# Substitutions in a minibinder against Paenibacillus Hfq

The target is the RNA-binding protein Hfq from Paenibacillus: MKKSTDRSLQEQFLTEAIQQEVPVTLITKNGIQMKGMITSFDVYTIVLKIDSKFSLINKSAVSTIIPSQRLSLFK

The starting design is an 80-residue minibinder: SDELDELFKEAALFILMRFLDVEDTDNLKFTVERDDDDGTALVEVVDEENDEYIAYLLIDDGGLYDSDGPFKFPIKYKLN

Folding the sequences together gives this model.
């Protein structure tokens, strides 16, 4: 396992959600729920696949991301 | 700090009740791991009575703004 004390929790979470192919519930700051698969992300955005559609979501609009099952983070 | 941990626990509890329809919260244990540089926290929620995983939430300190529920999402108002 690559150990980095500077790696953000957000980056670790998003990376594992993609790698483990875990569906998530993304809740926006105005309360909209979006359920799908995170397919990629960068510093400013998250791409969420819902059925056959891809949504580009600004991270500034995201309140909470909840995986449908426990992620295997670096613990 | 203990104050920030408590705010993230309150946010997680609000999300469980409002968006995940969790009704029985008396036996929940919250474990908070903050990333102060990113303004986010990971909150793990376990039912202590049954030792059962309930939720694992990545929460932004910007919070939720559009709630009519009995709880406001307090983190935004407390983090200046």

All structures and binding outcomes here are computed predictions, not experimental measurements.

Design 1. Phe19→Asn with Leu58→Ala is predicted to weaken binding. In the starting design, helical Phe19 covers the target's Ile27, Gly31 and Gln33, while Leu58, on the third strand, meets the target's Gln10 and Phe13. The variant cannot be placed reliably. Lost hydrophobic surface is a likely cause, though neither substitution is isolated. The starting design remains the template.

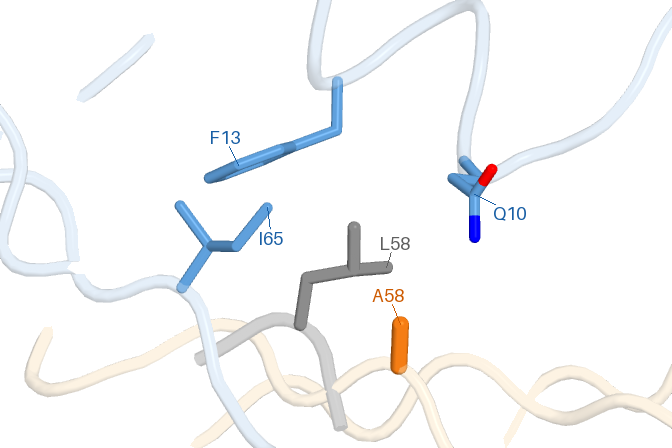
Leu58→Ala near the target's Gln10, Phe13 and Ile65, with the old side chain gray, the new one orange and target residues blue. Throughout, dashed lines are the polar contacts of just the one model drawn; the text counts only contacts that most of the models share.

Design 2. With Tyr65→Phe, computed binding goes down. This binder loop residue has no consistent target contact, yet removing its hydroxyl leaves the binder's placement uncertain. The contacts do not explain why, and Tyr65 stays.

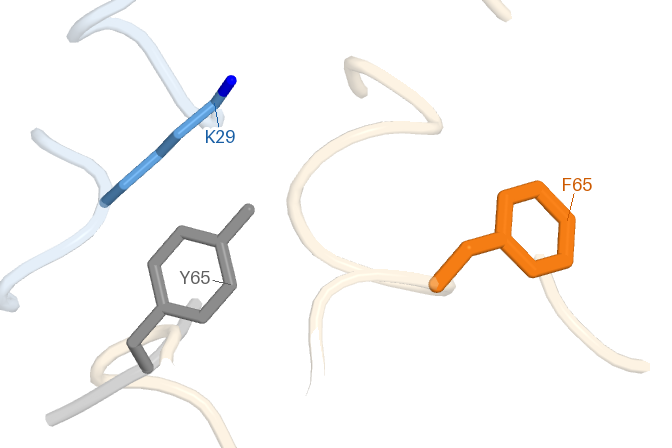
Tyr65→Phe near the target's Lys29, with the variant overlaid on the earlier pose.

Design 3. Leu57→Met is predicted to strengthen binding greatly. Both side chains reach from the third strand to the target's Thr64 and Ile66, so the partners alone do not explain the gain. Unbranched, flexible methionine may fit this strand surface more comfortably. This design becomes the template.

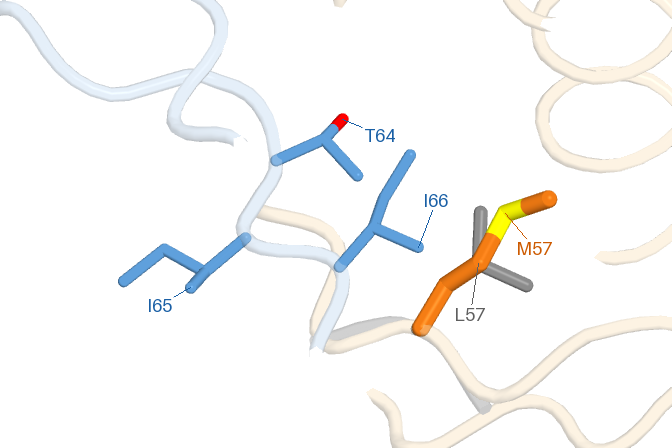
Leu57→Met beside the target's Thr64, Ile65 and Ile66.

Design 4. Leu58→Phe scores below the template. The ring keeps leucine's contacts and backbone hydrogen bonding to the target's Ile65, and adds packing against the target's Leu9 and Ile65. However, binder Phe19 loses the target's Gly31, and binder Met57 loses Thr64. The extra bulk may shift the rest of the interface. Leu58 stays.

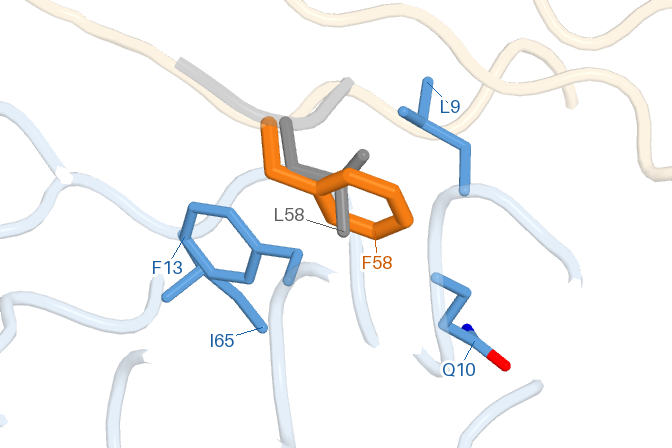
Leu58→Phe among the target's Leu9, Gln10, Phe13 and Ile65.

Design 5. Leu64→Gln is predicted to be very harmful. This loop leucine rests against the target's Lys29, whose long carbon chain offers a nonpolar surface. With glutamine, no dependable binding arrangement emerges. A polar amide may suit the spot poorly or unsettle the loop. The template is unchanged.

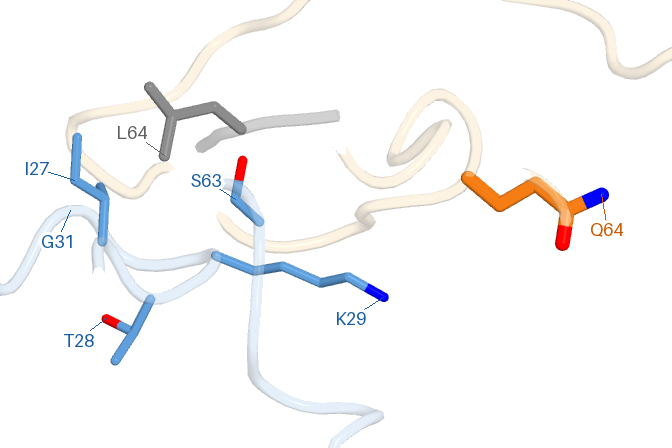
Leu64→Gln overlaid on the earlier pose, near the target's Ile27, Thr28, Lys29, Gly31 and Ser63.

Design 6. Computed binding drops sharply with Leu58→Gln. The binder sits differently: glutamine hydrogen-bonds to the backbone of the target's Lys59 and Val62, and its own backbone pairs with the target's Ser63 instead of Ile65. Leucine's contacts with the target's Gln10 and Phe13 are gone, suggesting that a nonpolar side chain here holds the strand in register. Leucine is retained.

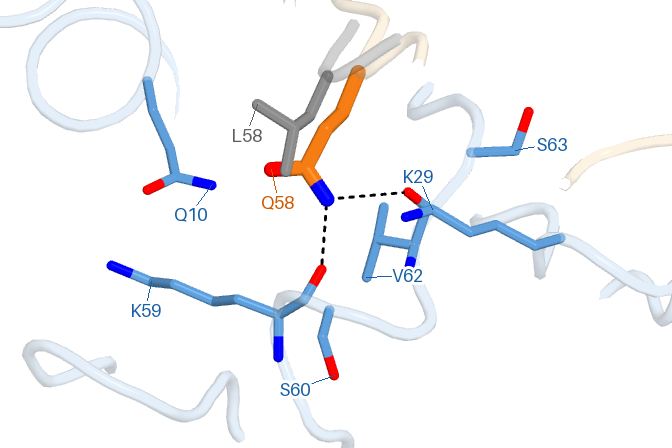
Leu58→Gln with the old binder overlaid on the new pose, near the target's Gln10, Lys29, Lys59, Ser60, Val62 and Ser63.

Design 7. Asp60→Asn is predicted to be neutral. This third-strand residue gives up a salt bridge to the target's Lys29 and gains a hydrogen bond to the backbone of the target's Val62. Its packing and backbone pairing with the target's Ser63 persist, so the charge appears dispensable. The template keeps Asp60.

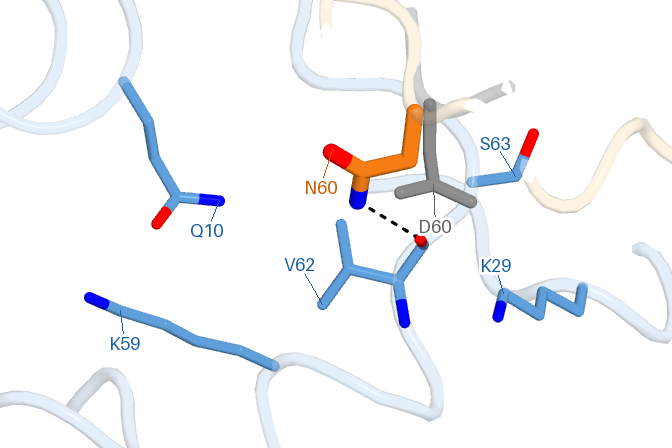
Asp60→Asn near the target's Gln10, Lys29, Lys59, Val62 and Ser63.

Design 8. Phe19→Tyr with Phe30→Tyr scores above the template. Tyr19 covers the target's Ile27, Gly31 and Gln33 just as phenylalanine does, while binder position 30, on the first strand, has no lasting target contact either way. A hydroxyl may suit the partly polar patch beneath position 19, but no new hydrogen bond appears and the credit cannot be divided. Both substitutions enter the template.

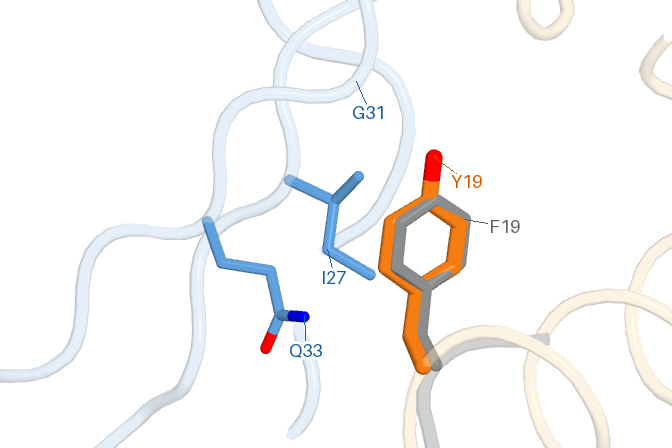
Phe19→Tyr against the target's Ile27, Gly31 and Gln33.

Design 9. Met57→Arg is predicted to be strongly deleterious. Methionine lies against the target's Thr64 and Ile66, whereas the arginine variant finds no convincing position on the target. Burying a long, charged side chain against this largely nonpolar surface is probably costly. Met57 stays.

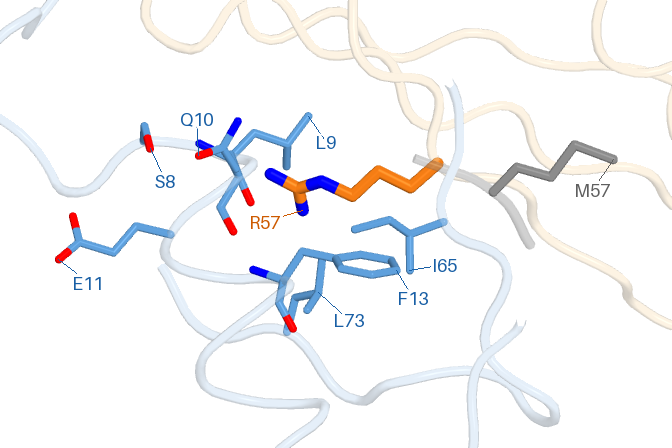
Met57→Arg overlaid on the earlier pose, with the target's Ser8, Leu9, Gln10, Glu11, Phe13, Ile65 and Leu73.

Design 10. Asp36→Ala with Asp38→Leu sends computed binding far down. Both lie in a binder loop, where position 36 has no regular target contact before or after. Leu38 keeps aspartate's contact with the target's Ser8 and adds Gln10, but binder Tyr56 loses the target's Arg70 and binder Met57 loses Thr64. The aspartates may shape the loop or complement its polar surroundings, though their roles are not separated. Both are retained.

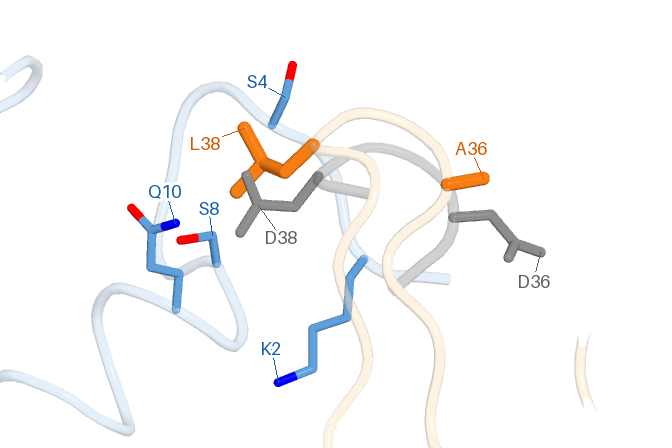
Asp36→Ala and Asp38→Leu near the target's Lys2, Ser4, Ser8 and Gln10.

Design 11. Glu33→Asp with Leu58→Phe is predicted to weaken binding. Either acid at position 33, on the first strand, only grazes the target's Leu9. Phe58 again adds packing against the target's Ile65, and binder Leu42 reaches the target's Leu73. Meanwhile, binder Met57 loses the target's Thr64 and Ile66, and binder Tyr53 loses its hydrogen bond to the target's Arg70 backbone. As in design 4, the ring may be too bulky. Neither substitution is kept.

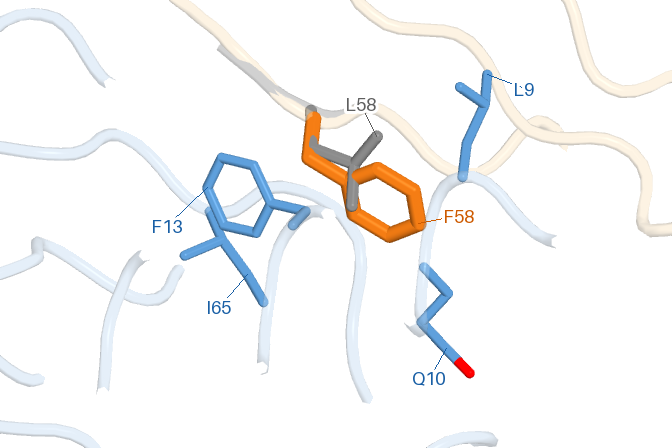
Leu58→Phe beside the target's Leu9, Gln10, Phe13 and Ile65.

Design 12. Tyr56→Gln is predicted to be highly beneficial. On the third strand, tyrosine touches the target's Phe13, Pro67, Arg70 and Leu71. Glutamine gives up Phe13, keeps the others and hydrogen-bonds to the Leu71 backbone. Binder Leu42 gains the target's Leu73, while binder Tyr53 and Met57 lose the target's Gln69 and Thr64, respectively. A slimmer side chain that satisfies a backbone polar group plausibly suits this target loop. Evidently, losing the Thr64 contact is not always costly. This design is the new template.

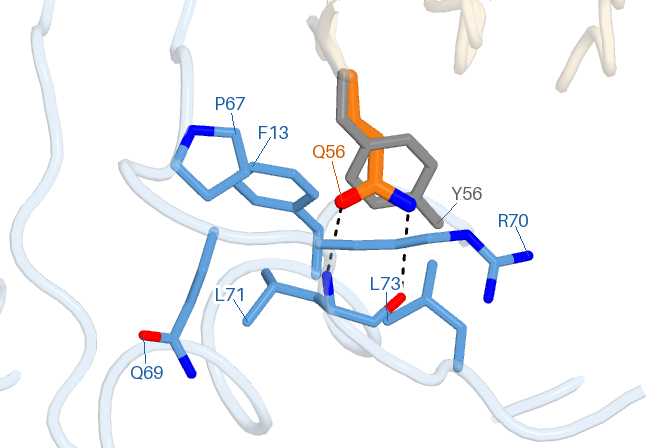
Tyr56→Gln among the target's Phe13, Pro67, Gln69, Arg70, Leu71 and Leu73.

Design 13. Ile15→Thr leaves computed binding about level. This helix position trades the target's Thr64 for Ile66. Binder Gly63 and Leu64 lose their hold on the target's Ser63 and Lys29, which binder Pro70 now touches instead. The exchanges may offset each other. Ile15 stays.

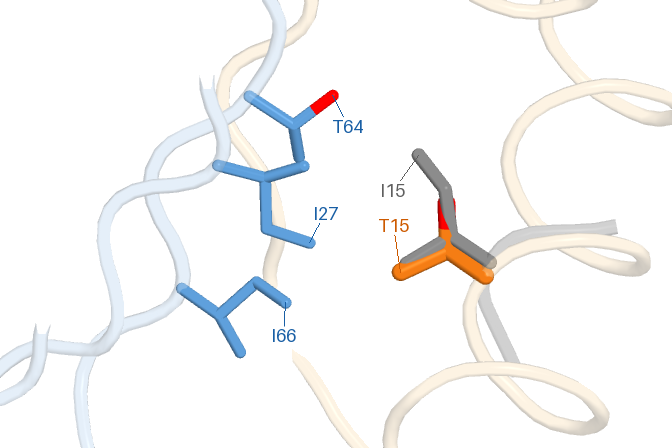
Ile15→Thr near the target's Ile27, Thr64 and Ile66.

Design 14. Leu64→Tyr is predicted to be harmless. Leucine touches the target's Lys29 and Ser63, whereas tyrosine makes no persistent contact, and binder Gly63 loses its backbone hydrogen bond to Ser63. Leucine's contacts thus seem dispensable in this template, so their loss alone may not explain design 5. Leu64 is retained.

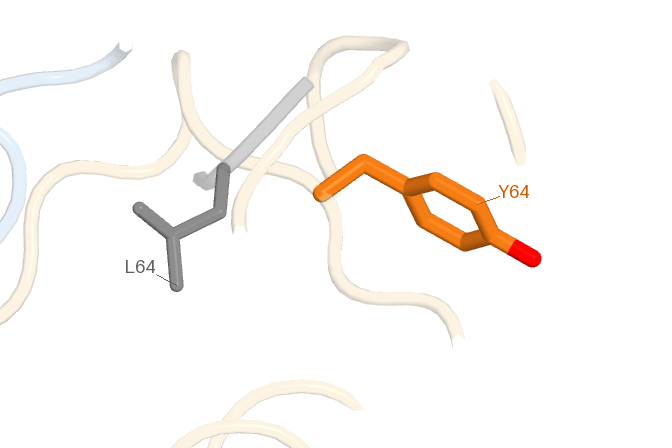
Leu64→Tyr with the old binder overlaid on the new pose and no target residue near enough to draw.

Design 15. Tyr53→Val with Gly63→Ala scores about the same as the template. Valine, on the third strand, preserves tyrosine's contact with the target's Arg70. In the loop, alanine leans on the target's Ser63 in place of glycine's hydrogen bond. Binder Leu64 loses its contacts and binder Tyr65 its backbone pairing with the target's Lys29, which binder Pro70 now meets. The loop seems able to rearrange cheaply. Neither substitution is adopted.

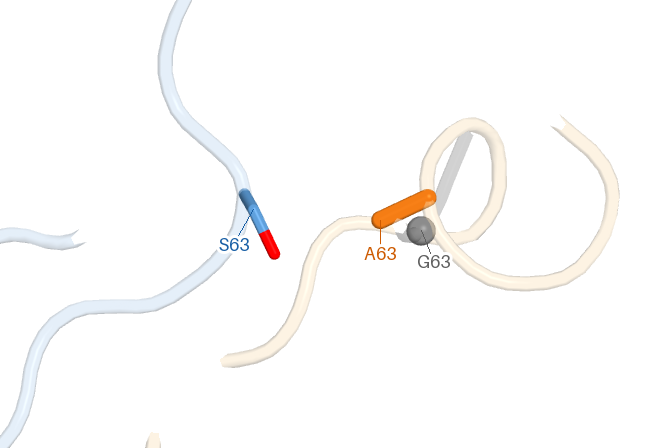
Gly63→Ala beside the target's Ser63.

Design 16. Gly62→Ser makes little difference to computed binding. Glycine only brushes the target's Lys29, while serine hydrogen-bonds to it and binder Pro70 also makes contact. Binder Gly63 and Leu64 again lose their target contacts, perhaps cancelling the benefit. The template stands.

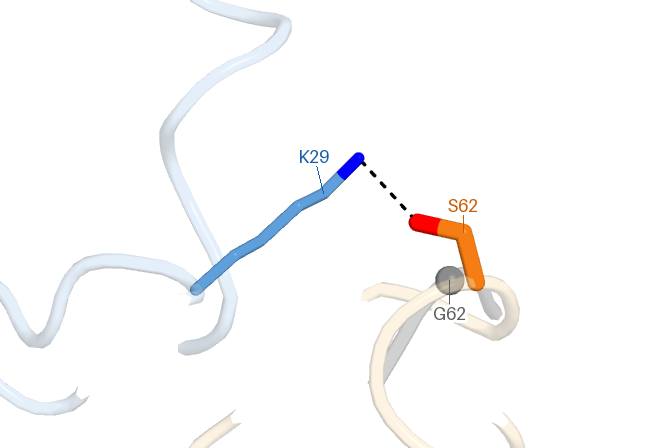
Gly62→Ser beside the target's Lys29.

Design 17. Tyr53→Leu with Met57→Ile is predicted to be deleterious. Leu53 still meets the target's Arg70. Met57 only skims the target's Thr64, Ile65 and Ile66 in this template, whereas isoleucine presses against Ile66. Binder Pro70 gains the target's Lys29, but binder Leu42, Gly63 and Leu64 lose the target's Leu73, Ser63 and Lys29, respectively. Since valine at 53 is tolerated in design 15, branching at 57 is the likelier cause, though it is not isolated. Neither substitution is kept.

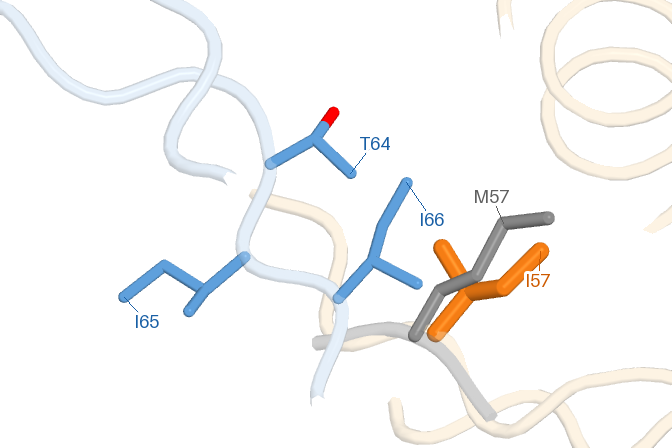
Met57→Ile beside the target's Thr64, Ile65 and Ile66.

The best overall is design 12, which carries Phe19→Tyr, Phe30→Tyr, Tyr56→Gln and Leu57→Met. It is predicted to bind far more strongly than the starting design, with a confidently modelled interface.

Its sequence is: SDELDELFKEAALFILMRYLDVEDTDNLKYTVERDDDDGTALVEVVDEENDEYIAQMLIDDGGLYDSDGPFKFPIKYKLN

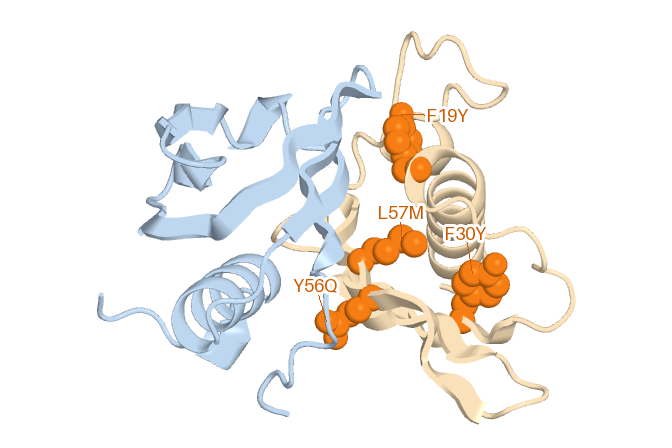
The final complex, with the target pale blue, the binder pale orange and side chains that differ from the start as orange spheres.

The predictions favor a binder strand that pairs with the target's backbone at Ser63 and Ile65. Along that strand, they favor glutamine at 56 to reach the target's Leu71 backbone, flexible methionine at 57 despite its light final contacts, and leucine at 58 against the target's Leu9, Gln10 and Phe13. Aspartate and asparagine serve about equally at 60.

Around the strand, the preferred design places an aromatic ring at 19 over the target's Ile27, Gly31 and Gln33, with tyrosine favored when accompanied by Tyr30. Binder Leu20 meets the target's Ile66, and binder Leu42 covers the target's Leu9, Phe13 and Leu73. Binder Asp35 and Asp38 hydrogen-bond to the target's Ser8–Gln10 stretch, and binder Glu44 forms a salt bridge with the target's Arg70. Of these, positions 20, 35, 42 and 44 are untested.

Binder positions 15, 53 and 62–64 tolerate some change without predicted gain. The predictions disfavor arginine and probably isoleucine at 57, a bulky ring or polar amide at 58, glutamine at 64, phenylalanine at 65, and nonpolar replacement of Asp36 and Asp38 together.